# Designing a minibinder against an ABM domain protein

Our target is an ABM domain-containing protein from Actinomycetes, and the sequence we use may represent just one domain of it. The site is a largely helical patch, together with neighboring strand and loop residues.

Here is the target: MTAIRSHHYRVSPEKFDEFSTRRAAVIDAVRAKHPALTATRLARLEDGSYSDVWVWESAEQMGAALADLPNTPEAFAAMSMADGNVALNGTVLQER

And here is our starting binder, 89 residues long: SGKIKNLPKKAARGEVLNLPGVTEEDKKLVKALQMAYRIWLALFFAQEALQEEERGAGGERREEIREELAKIEKLKKAVKAVAEAIEAA

The two are predicted to dock like this:
């Protein structure tokens, strides 16, 4: 079943362009090793924080990719710029 | 000098360990940087696991988790500073 990982975090507005570049790099690095990452969506919320949803073919493939992140230096480079990260994993029940 | 600052990051991906001129001291710095990255990410996921437990906890356990989360946040900042110092060496 299609799985998601939904992140919420803050990034300093002054740092956002750099963060966005680093985020693109981590997505590319992860997708190269874990092609089950099918989509990502980054949105700015009304309070200035961010909602970042990554879509995976399965929860098992997502778990394997998350376990591999310590071996992906791009992950540190992007994630260490964000503050207040909260993440929830989920299952897609419906797409219309 | 800016070029040298990127060497540990590239080497953490395994790209530079076989290049001419890589010293044993350079290899030690690469290993230290790889360890710092792994520790930081381990702390990041430990924090996430505690946040999940906090959502289901109450009373004394919830306060214990909040104290643990504060300690992890301080450790993440310290490890980030170490990683950045290694990158600058």
């Amino acid at each position: 079943m299609t799985a998601i990982r939904s992140h919420h975090y803050r990034v300093s507005p002054e740092k956002f362009d750099e963060f966005s570049t680093r985020r693109a790099a981590v997505i590319d690095a992860v997708r190269a090793k874990h092609p089950a990452l099918t989509a990502t969506r980054l949105a700015r919320l009304e309070d200035g924080s961010y909602s970042d949803v990554w879509v995976w073919e399965s929860a098992e493939q997502m778990g394997a990719a998350l376990a591999d992140l310590p071996n992906t230096p791009e992950a540190f480079a992007a994630m260490s710029m964000a503050d207040g990260n909260v993440a929830l994993n989920g299952t897609v029940l419906q797409e219309r | 000098s800016g070029k040298i600052k990127n060497l540990p990051k590239k080497a953490a991906r395994g790209e530079v360990l076989n290049l001419p001129g890589v010293t044993e001291e350079d290899k030690k710095l690469v290993k230290a940087l790889q360890m710092a990255y792994r520790i930081w990410l381990a702390l990041f996921f430990a924090q996430e696991a505690l946040q999940e437990e906090e959502r289901g906890a109450g009373g004394e356990r919830r306060e214990e988790i909040r104290e643990e989360l504060a300690k992890i946040e301080k450790l993440k900042k310290a490890v980030k500073a170490v990683a950045e110092a290694i990158e600058a060496a």

Nobody has measured binding here; every structure and effect I describe is a computer prediction. At each step, a script makes one substitution in the parent sequence, meaning the best design so far.

## Step 1: E48L

E48L versus the parent sequence: predicted to be weaker. The glutamate, on the binder's second helix, forms a salt bridge with target R5. Leucine trades that for contact with target N85, V86 and A87, which apparently cannot make up for the lost charge pair.

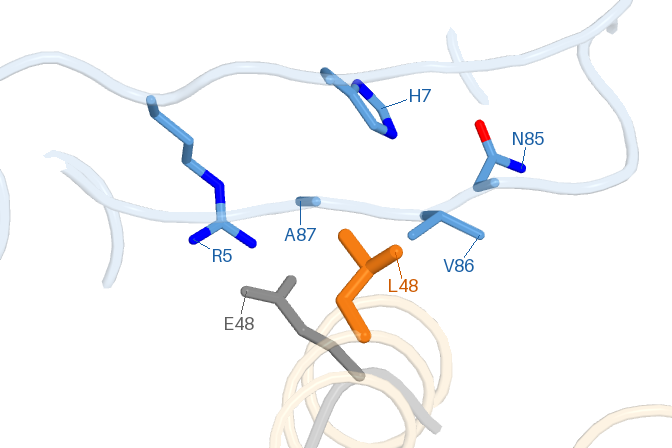
E48L near target R5, H7 and N85–A87, with the old side chain gray, the new one orange and target residues blue. These views use one predicted model apiece and draw its polar contacts as dashes; the discussion ignores those that don't recur across predictions.

## Step 2: R38Q

Were the binder to take on R38Q, the predicted result would be a loss of binding. This second-helix arginine lies against target P70 and hydrogen-bonds to N71. The shorter glutamine only grazes them, so reach may matter here.

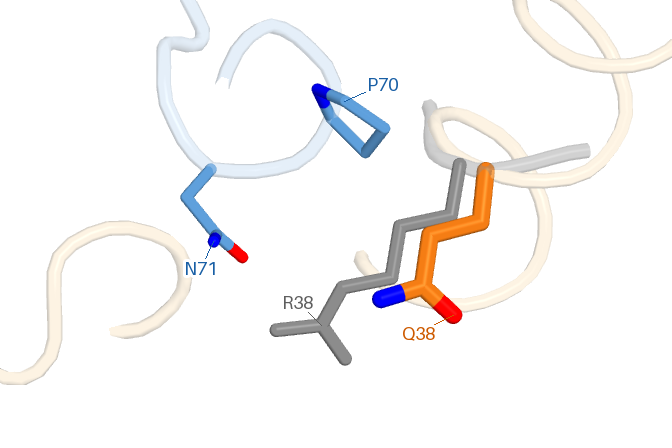
R38Q beside target P70 and N71.

## Step 3: A83Q

A83Q may leave the binder about as potent as the parent sequence, by prediction. On the third helix, both side chains touch target F76. Binder Y37 gains contacts with target L69 and P70 while binder R38 loses its hydrogen bond, so the changes perhaps cancel. We keep alanine.

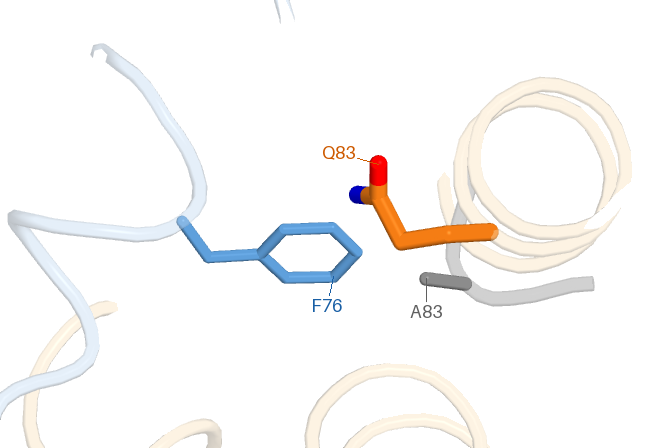
A83Q beside target F76.

## Step 4: E48I

E48I against the parent sequence: much weaker in the model. The salt bridge to target R5 goes, and isoleucine offers only a contact with target A87. Its branching near the backbone also suits a helix less well than leucine's shape does.

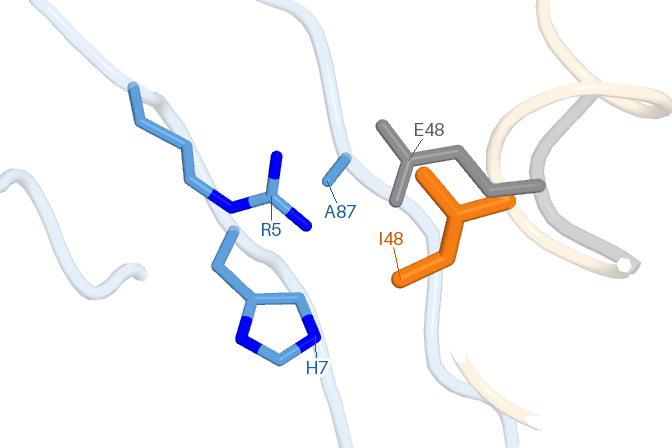
E48I with target R5, H7 and A87.

## Step 5: E48V

If the binder took on E48V, we would expect a large loss of binding. Valine cannot pair with target R5, and the model no longer places the binder reliably, so we have no new contacts to read.

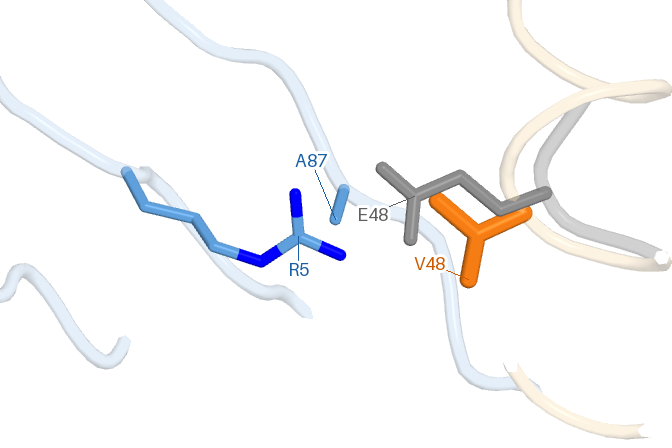
E48V with target R5 and A87.

## Step 6: R55L

R55L is predicted to render the binder far less potent. The arginine, further along the second helix, only skims target V86, A87 and L88, and leucine skims L88 alone. Such faint contacts don't explain so large a drop.

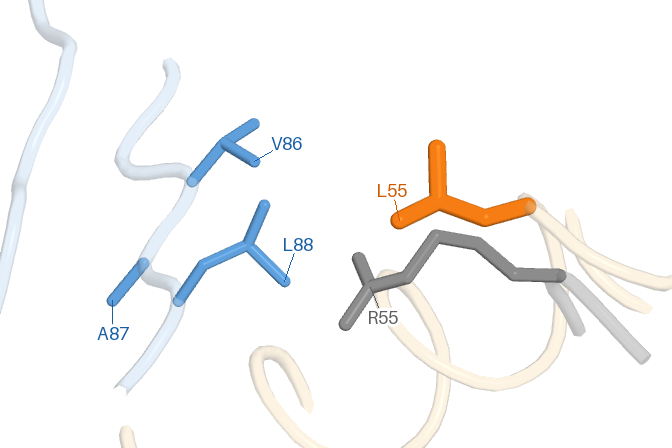
R55L near target V86, A87 and L88.

## Step 7: F44N

F44N compared with the parent sequence: weaker, as computed. The phenylalanine ring on the second helix rests against target M79 and N85. Small, polar asparagine hardly reaches either, and probably leaves the greasy methionine less well covered.

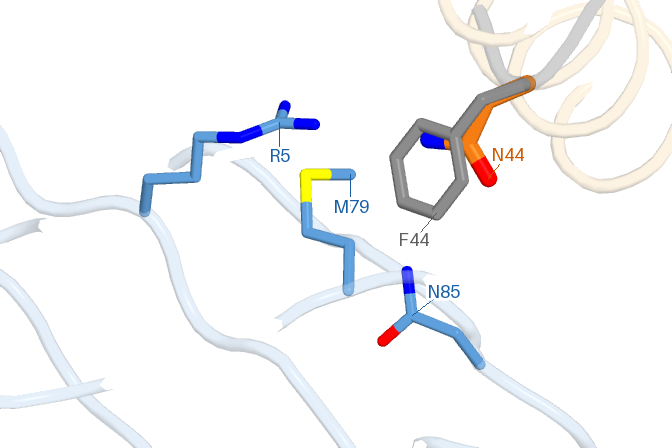
F44N with target R5, M79 and N85.

## Step 8: E48A

With E48A, the modelled result is a large loss of binding. Alanine removes the bridge to target R5, and the binder's placement becomes uncertain. Since alanine is small and favors helices, the missing carboxylate is a likelier cause than crowding.

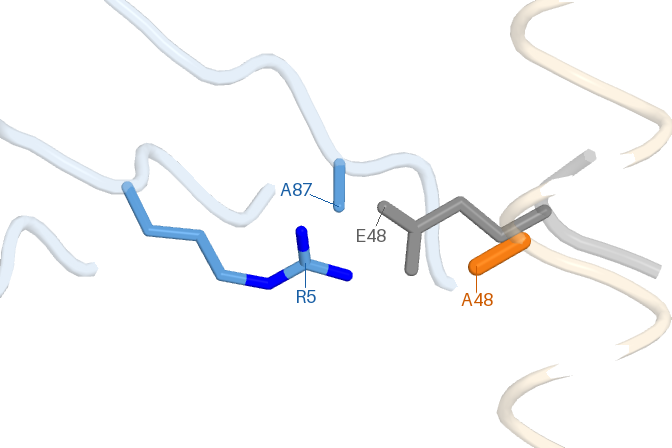
E48A with target R5 and A87.

## Step 9: Q34L

Q34L may make the binder more potent, the prediction says. This second-helix glutamine has no consistent partner, whereas leucine brushes target P73. On the binder's first helix, P8 now meets target P73 and K9 meets target E74, while R13 lets go of P73. Perhaps leucine helps that helix settle around the nonpolar proline. We carry Q34L forward.

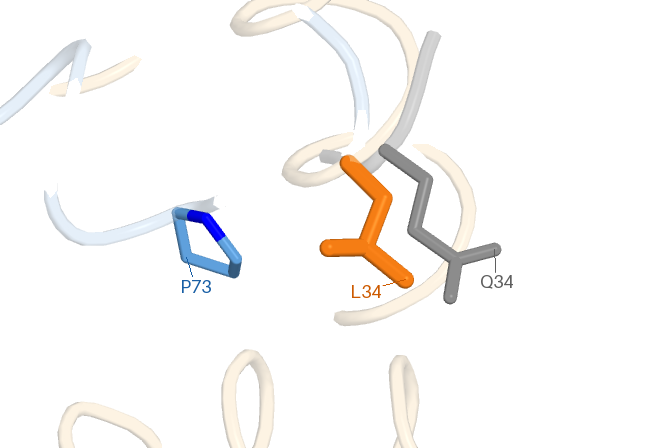
Q34L near target P73.

## Step 10: R38L

R38L versus the new parent sequence: predicted to be far weaker. Leucine keeps the contact with target P70 but cannot hydrogen-bond to N71, and binder P8, L41 and K80 each lose a contact. As with glutamine, the lost hydrogen bond is a plausible culprit.

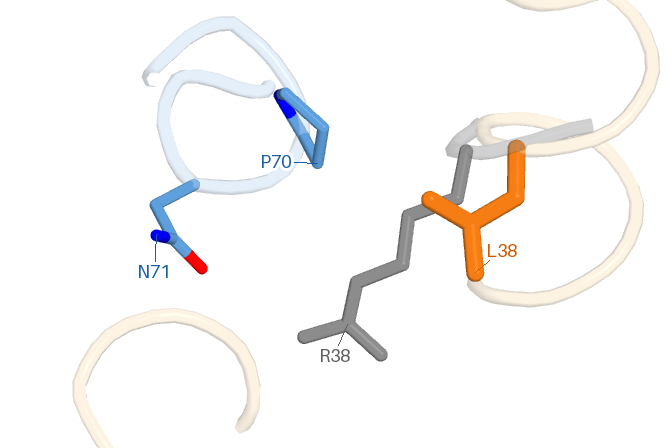
R38L beside target P70 and N71.

## Step 11: F44D

Should the binder take on F44D, the expected result is a steep loss of binding. Aspartate scarcely reaches target M79 and N85, and binder F45 comes away from target L69. Beyond losing the ring, we probably pay for putting a charge beside nonpolar surface.

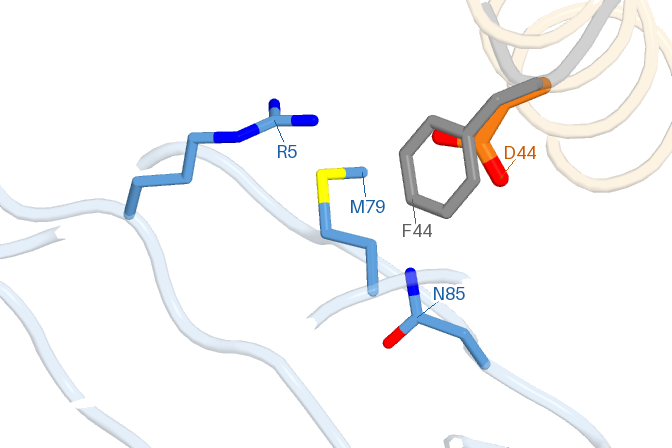
F44D with target R5, M79 and N85.

## Step 12: A83L

A83L leaves the binder far less potent in the prediction. Leucine touches target F76 just as alanine does, while binder Y37 gains contacts and binder L41 loses target M79. Glutamine brings similar shifts and is tolerated, so the contacts don't account for the difference.

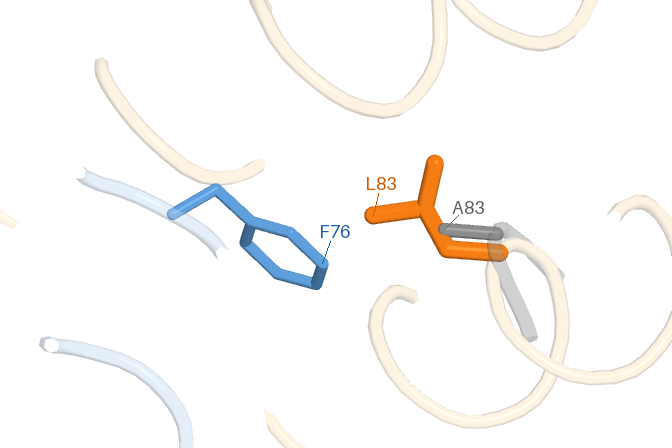
A83L beside target F76.

## Step 13: L34S

L34S against the parent sequence: much weaker, as modelled. Serine gives up the light touch on target P73. The first-helix contacts that arrived with leucine vanish, as does binder R38's contact with target P70. This supports the idea that leucine helps position its neighbors.

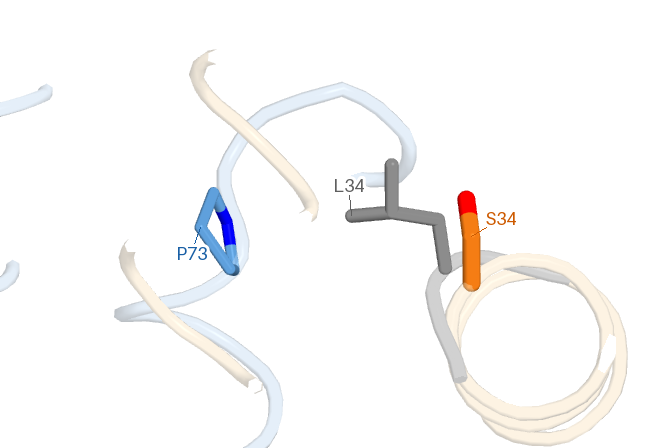
L34S near target P73.

## Step 14: W40M

Were the binder to adopt W40M, we would predict a major loss of binding. This second-helix tryptophan spans target F76, M79 and S80. With methionine, the model finds no dependable arrangement, which suggests that a flexible hydrophobic chain cannot replace the broad, rigid ring.

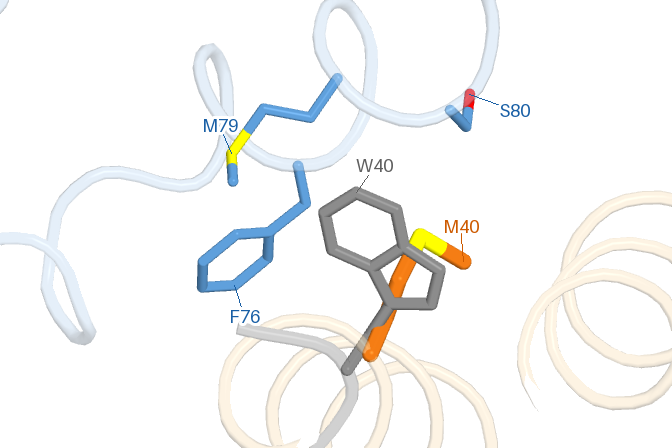
W40M with target F76, M79 and S80.

## Step 15: K9Y

K9Y is expected to render the binder more potent. The first-helix lysine lies against target E74 without forming a salt bridge. Tyrosine covers both E74 and P73, while binder P8 loosens its hold on P73. Aromatic rings stack well against proline, which may explain the gain. K9Y joins the parent sequence.

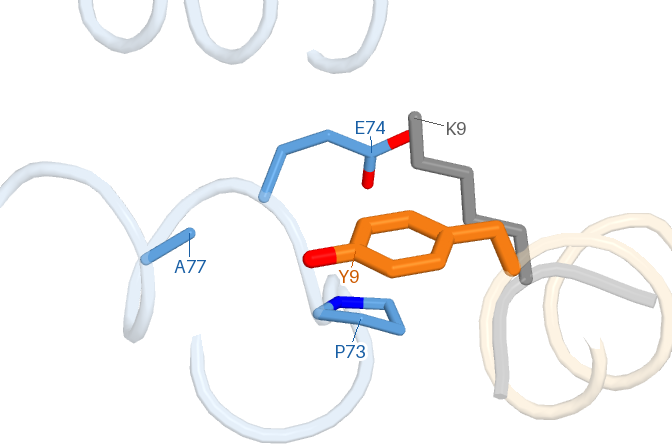
K9Y with target P73, E74 and A77.

## Step 16: P8M

P8M versus the updated parent sequence: computed to be weaker. Methionine turns this first-helix proline's glancing touch on target P73 into a full contact. But binder L41 loses target L69, P70 and F76, and binder E73 comes near the like-charged target D83. A gain at the edge seems to cost us the center.

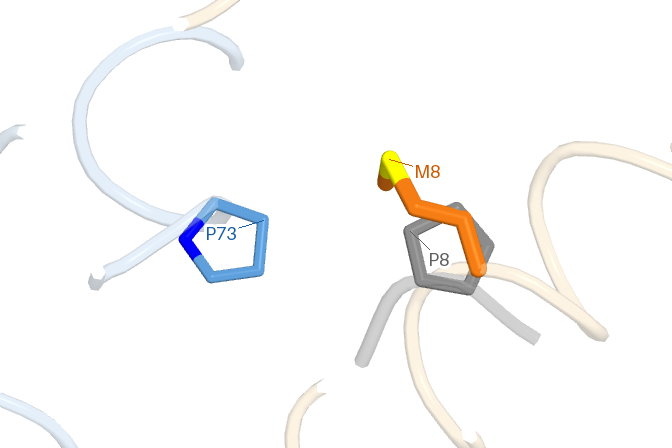
P8M beside target P73.

## Step 17: L41Y

If the binder took on L41Y, predicted binding would be essentially unchanged. Leucine, in the middle of the second helix, meets target L69, P70, F76 and M79. Tyrosine keeps these and adds target A75, hydrogen-bonding to its backbone. However, binder F44 loses target M79 and binder F45 loses target L69, possibly offsetting the gain. Leucine stays.

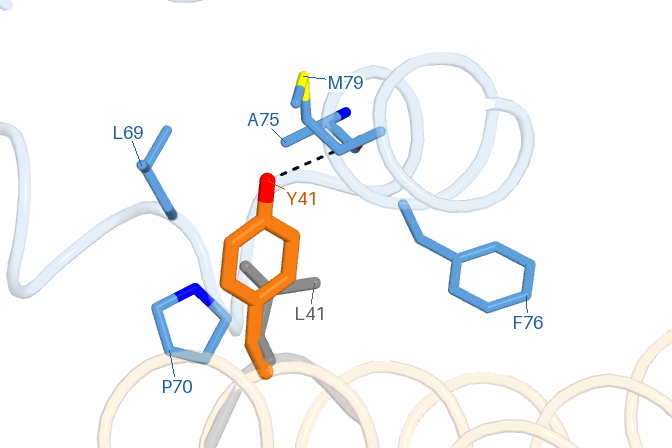
L41Y among target L69, P70, A75, F76 and M79.

## Step 18: E48Y

E48Y may make the binder far less potent, according to the model. Tyrosine lies against target R5, N85, V86 and A87, but the salt bridge is gone, and binder Y9, R38 and L41 each lose a contact. Touching the arginine appears to be no substitute for pairing with its charge.

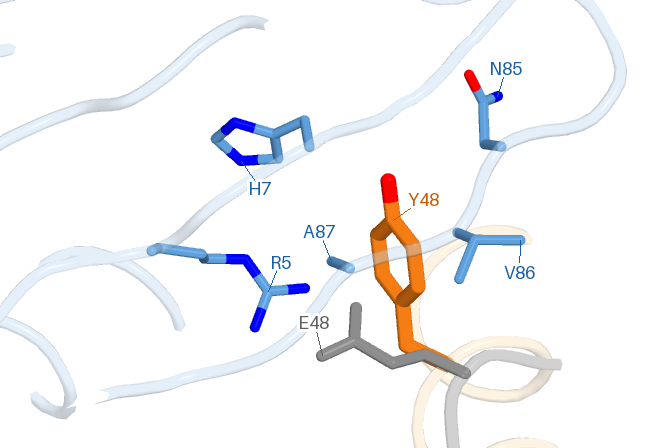
E48Y with target R5, H7 and N85–A87.

## Step 19: L41I

L41I compared with the parent sequence: predicted to be about equivalent. Isoleucine holds on to target L69, P70 and M79 and exchanges F76 for A75. This hydrophobic patch seems to accept several shapes, and we retain leucine.

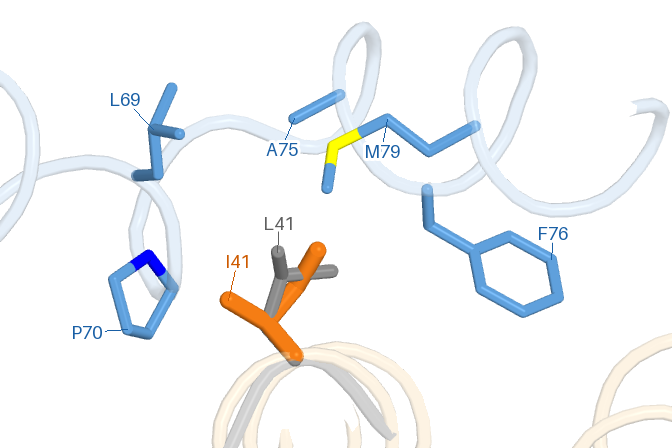
L41I among target L69, P70, A75, F76 and M79.

## What this target wants

Our best design carries Q34L and K9Y. It is predicted to bind far better than the starting binder, with a confidently modelled interface.

Here is its sequence: SGKIKNLPYKAARGEVLNLPGVTEEDKKLVKALLMAYRIWLALFFAQEALQEEERGAGGERREEIREELAKIEKLKKAVKAVAEAIEAA

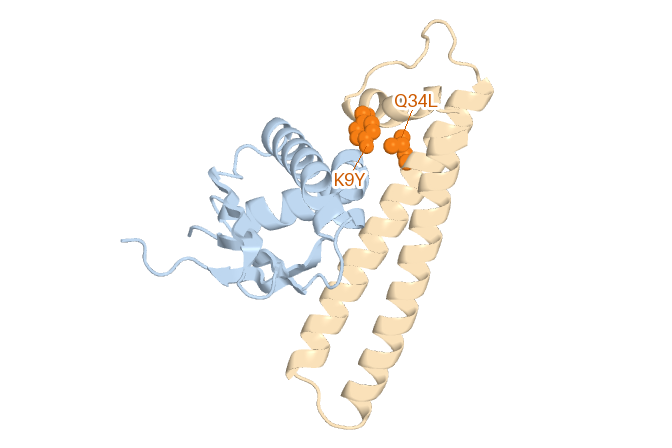
The final complex, with the target pale blue, the binder pale orange and side chains that differ from the start as orange spheres.

So what do the predictions favor? At the center, they favor large nonpolar side chains on the binder's second helix: tryptophan at 40 over target F76, M79 and S80, and phenylalanine at 44 over target M79 and N85. Binder position 41 takes leucine, isoleucine or tyrosine about equally well. Binder Y37, F45, Q51 and K80 also make contacts, though we never vary them.

On either side of that center, they favor specific polar partners: glutamate at binder 48 for target R5, and arginine at binder 38 for target P70 and N71. Around target P73, they favor tyrosine at binder 9 and leucine at binder 34. They also favor keeping binder P8 and R55, and either alanine or glutamine at binder 83, although the reasons there are less clear.

Finally, the predictions argue against trading the salt bridge or the arginine's hydrogen bond for hydrophobic contact, replacing the rings at binder 40 and 44 with smaller side chains, and putting serine at binder 34 or leucine at binder 83. An added contact is no guarantee of better predicted binding, so always look at what its neighbors lose.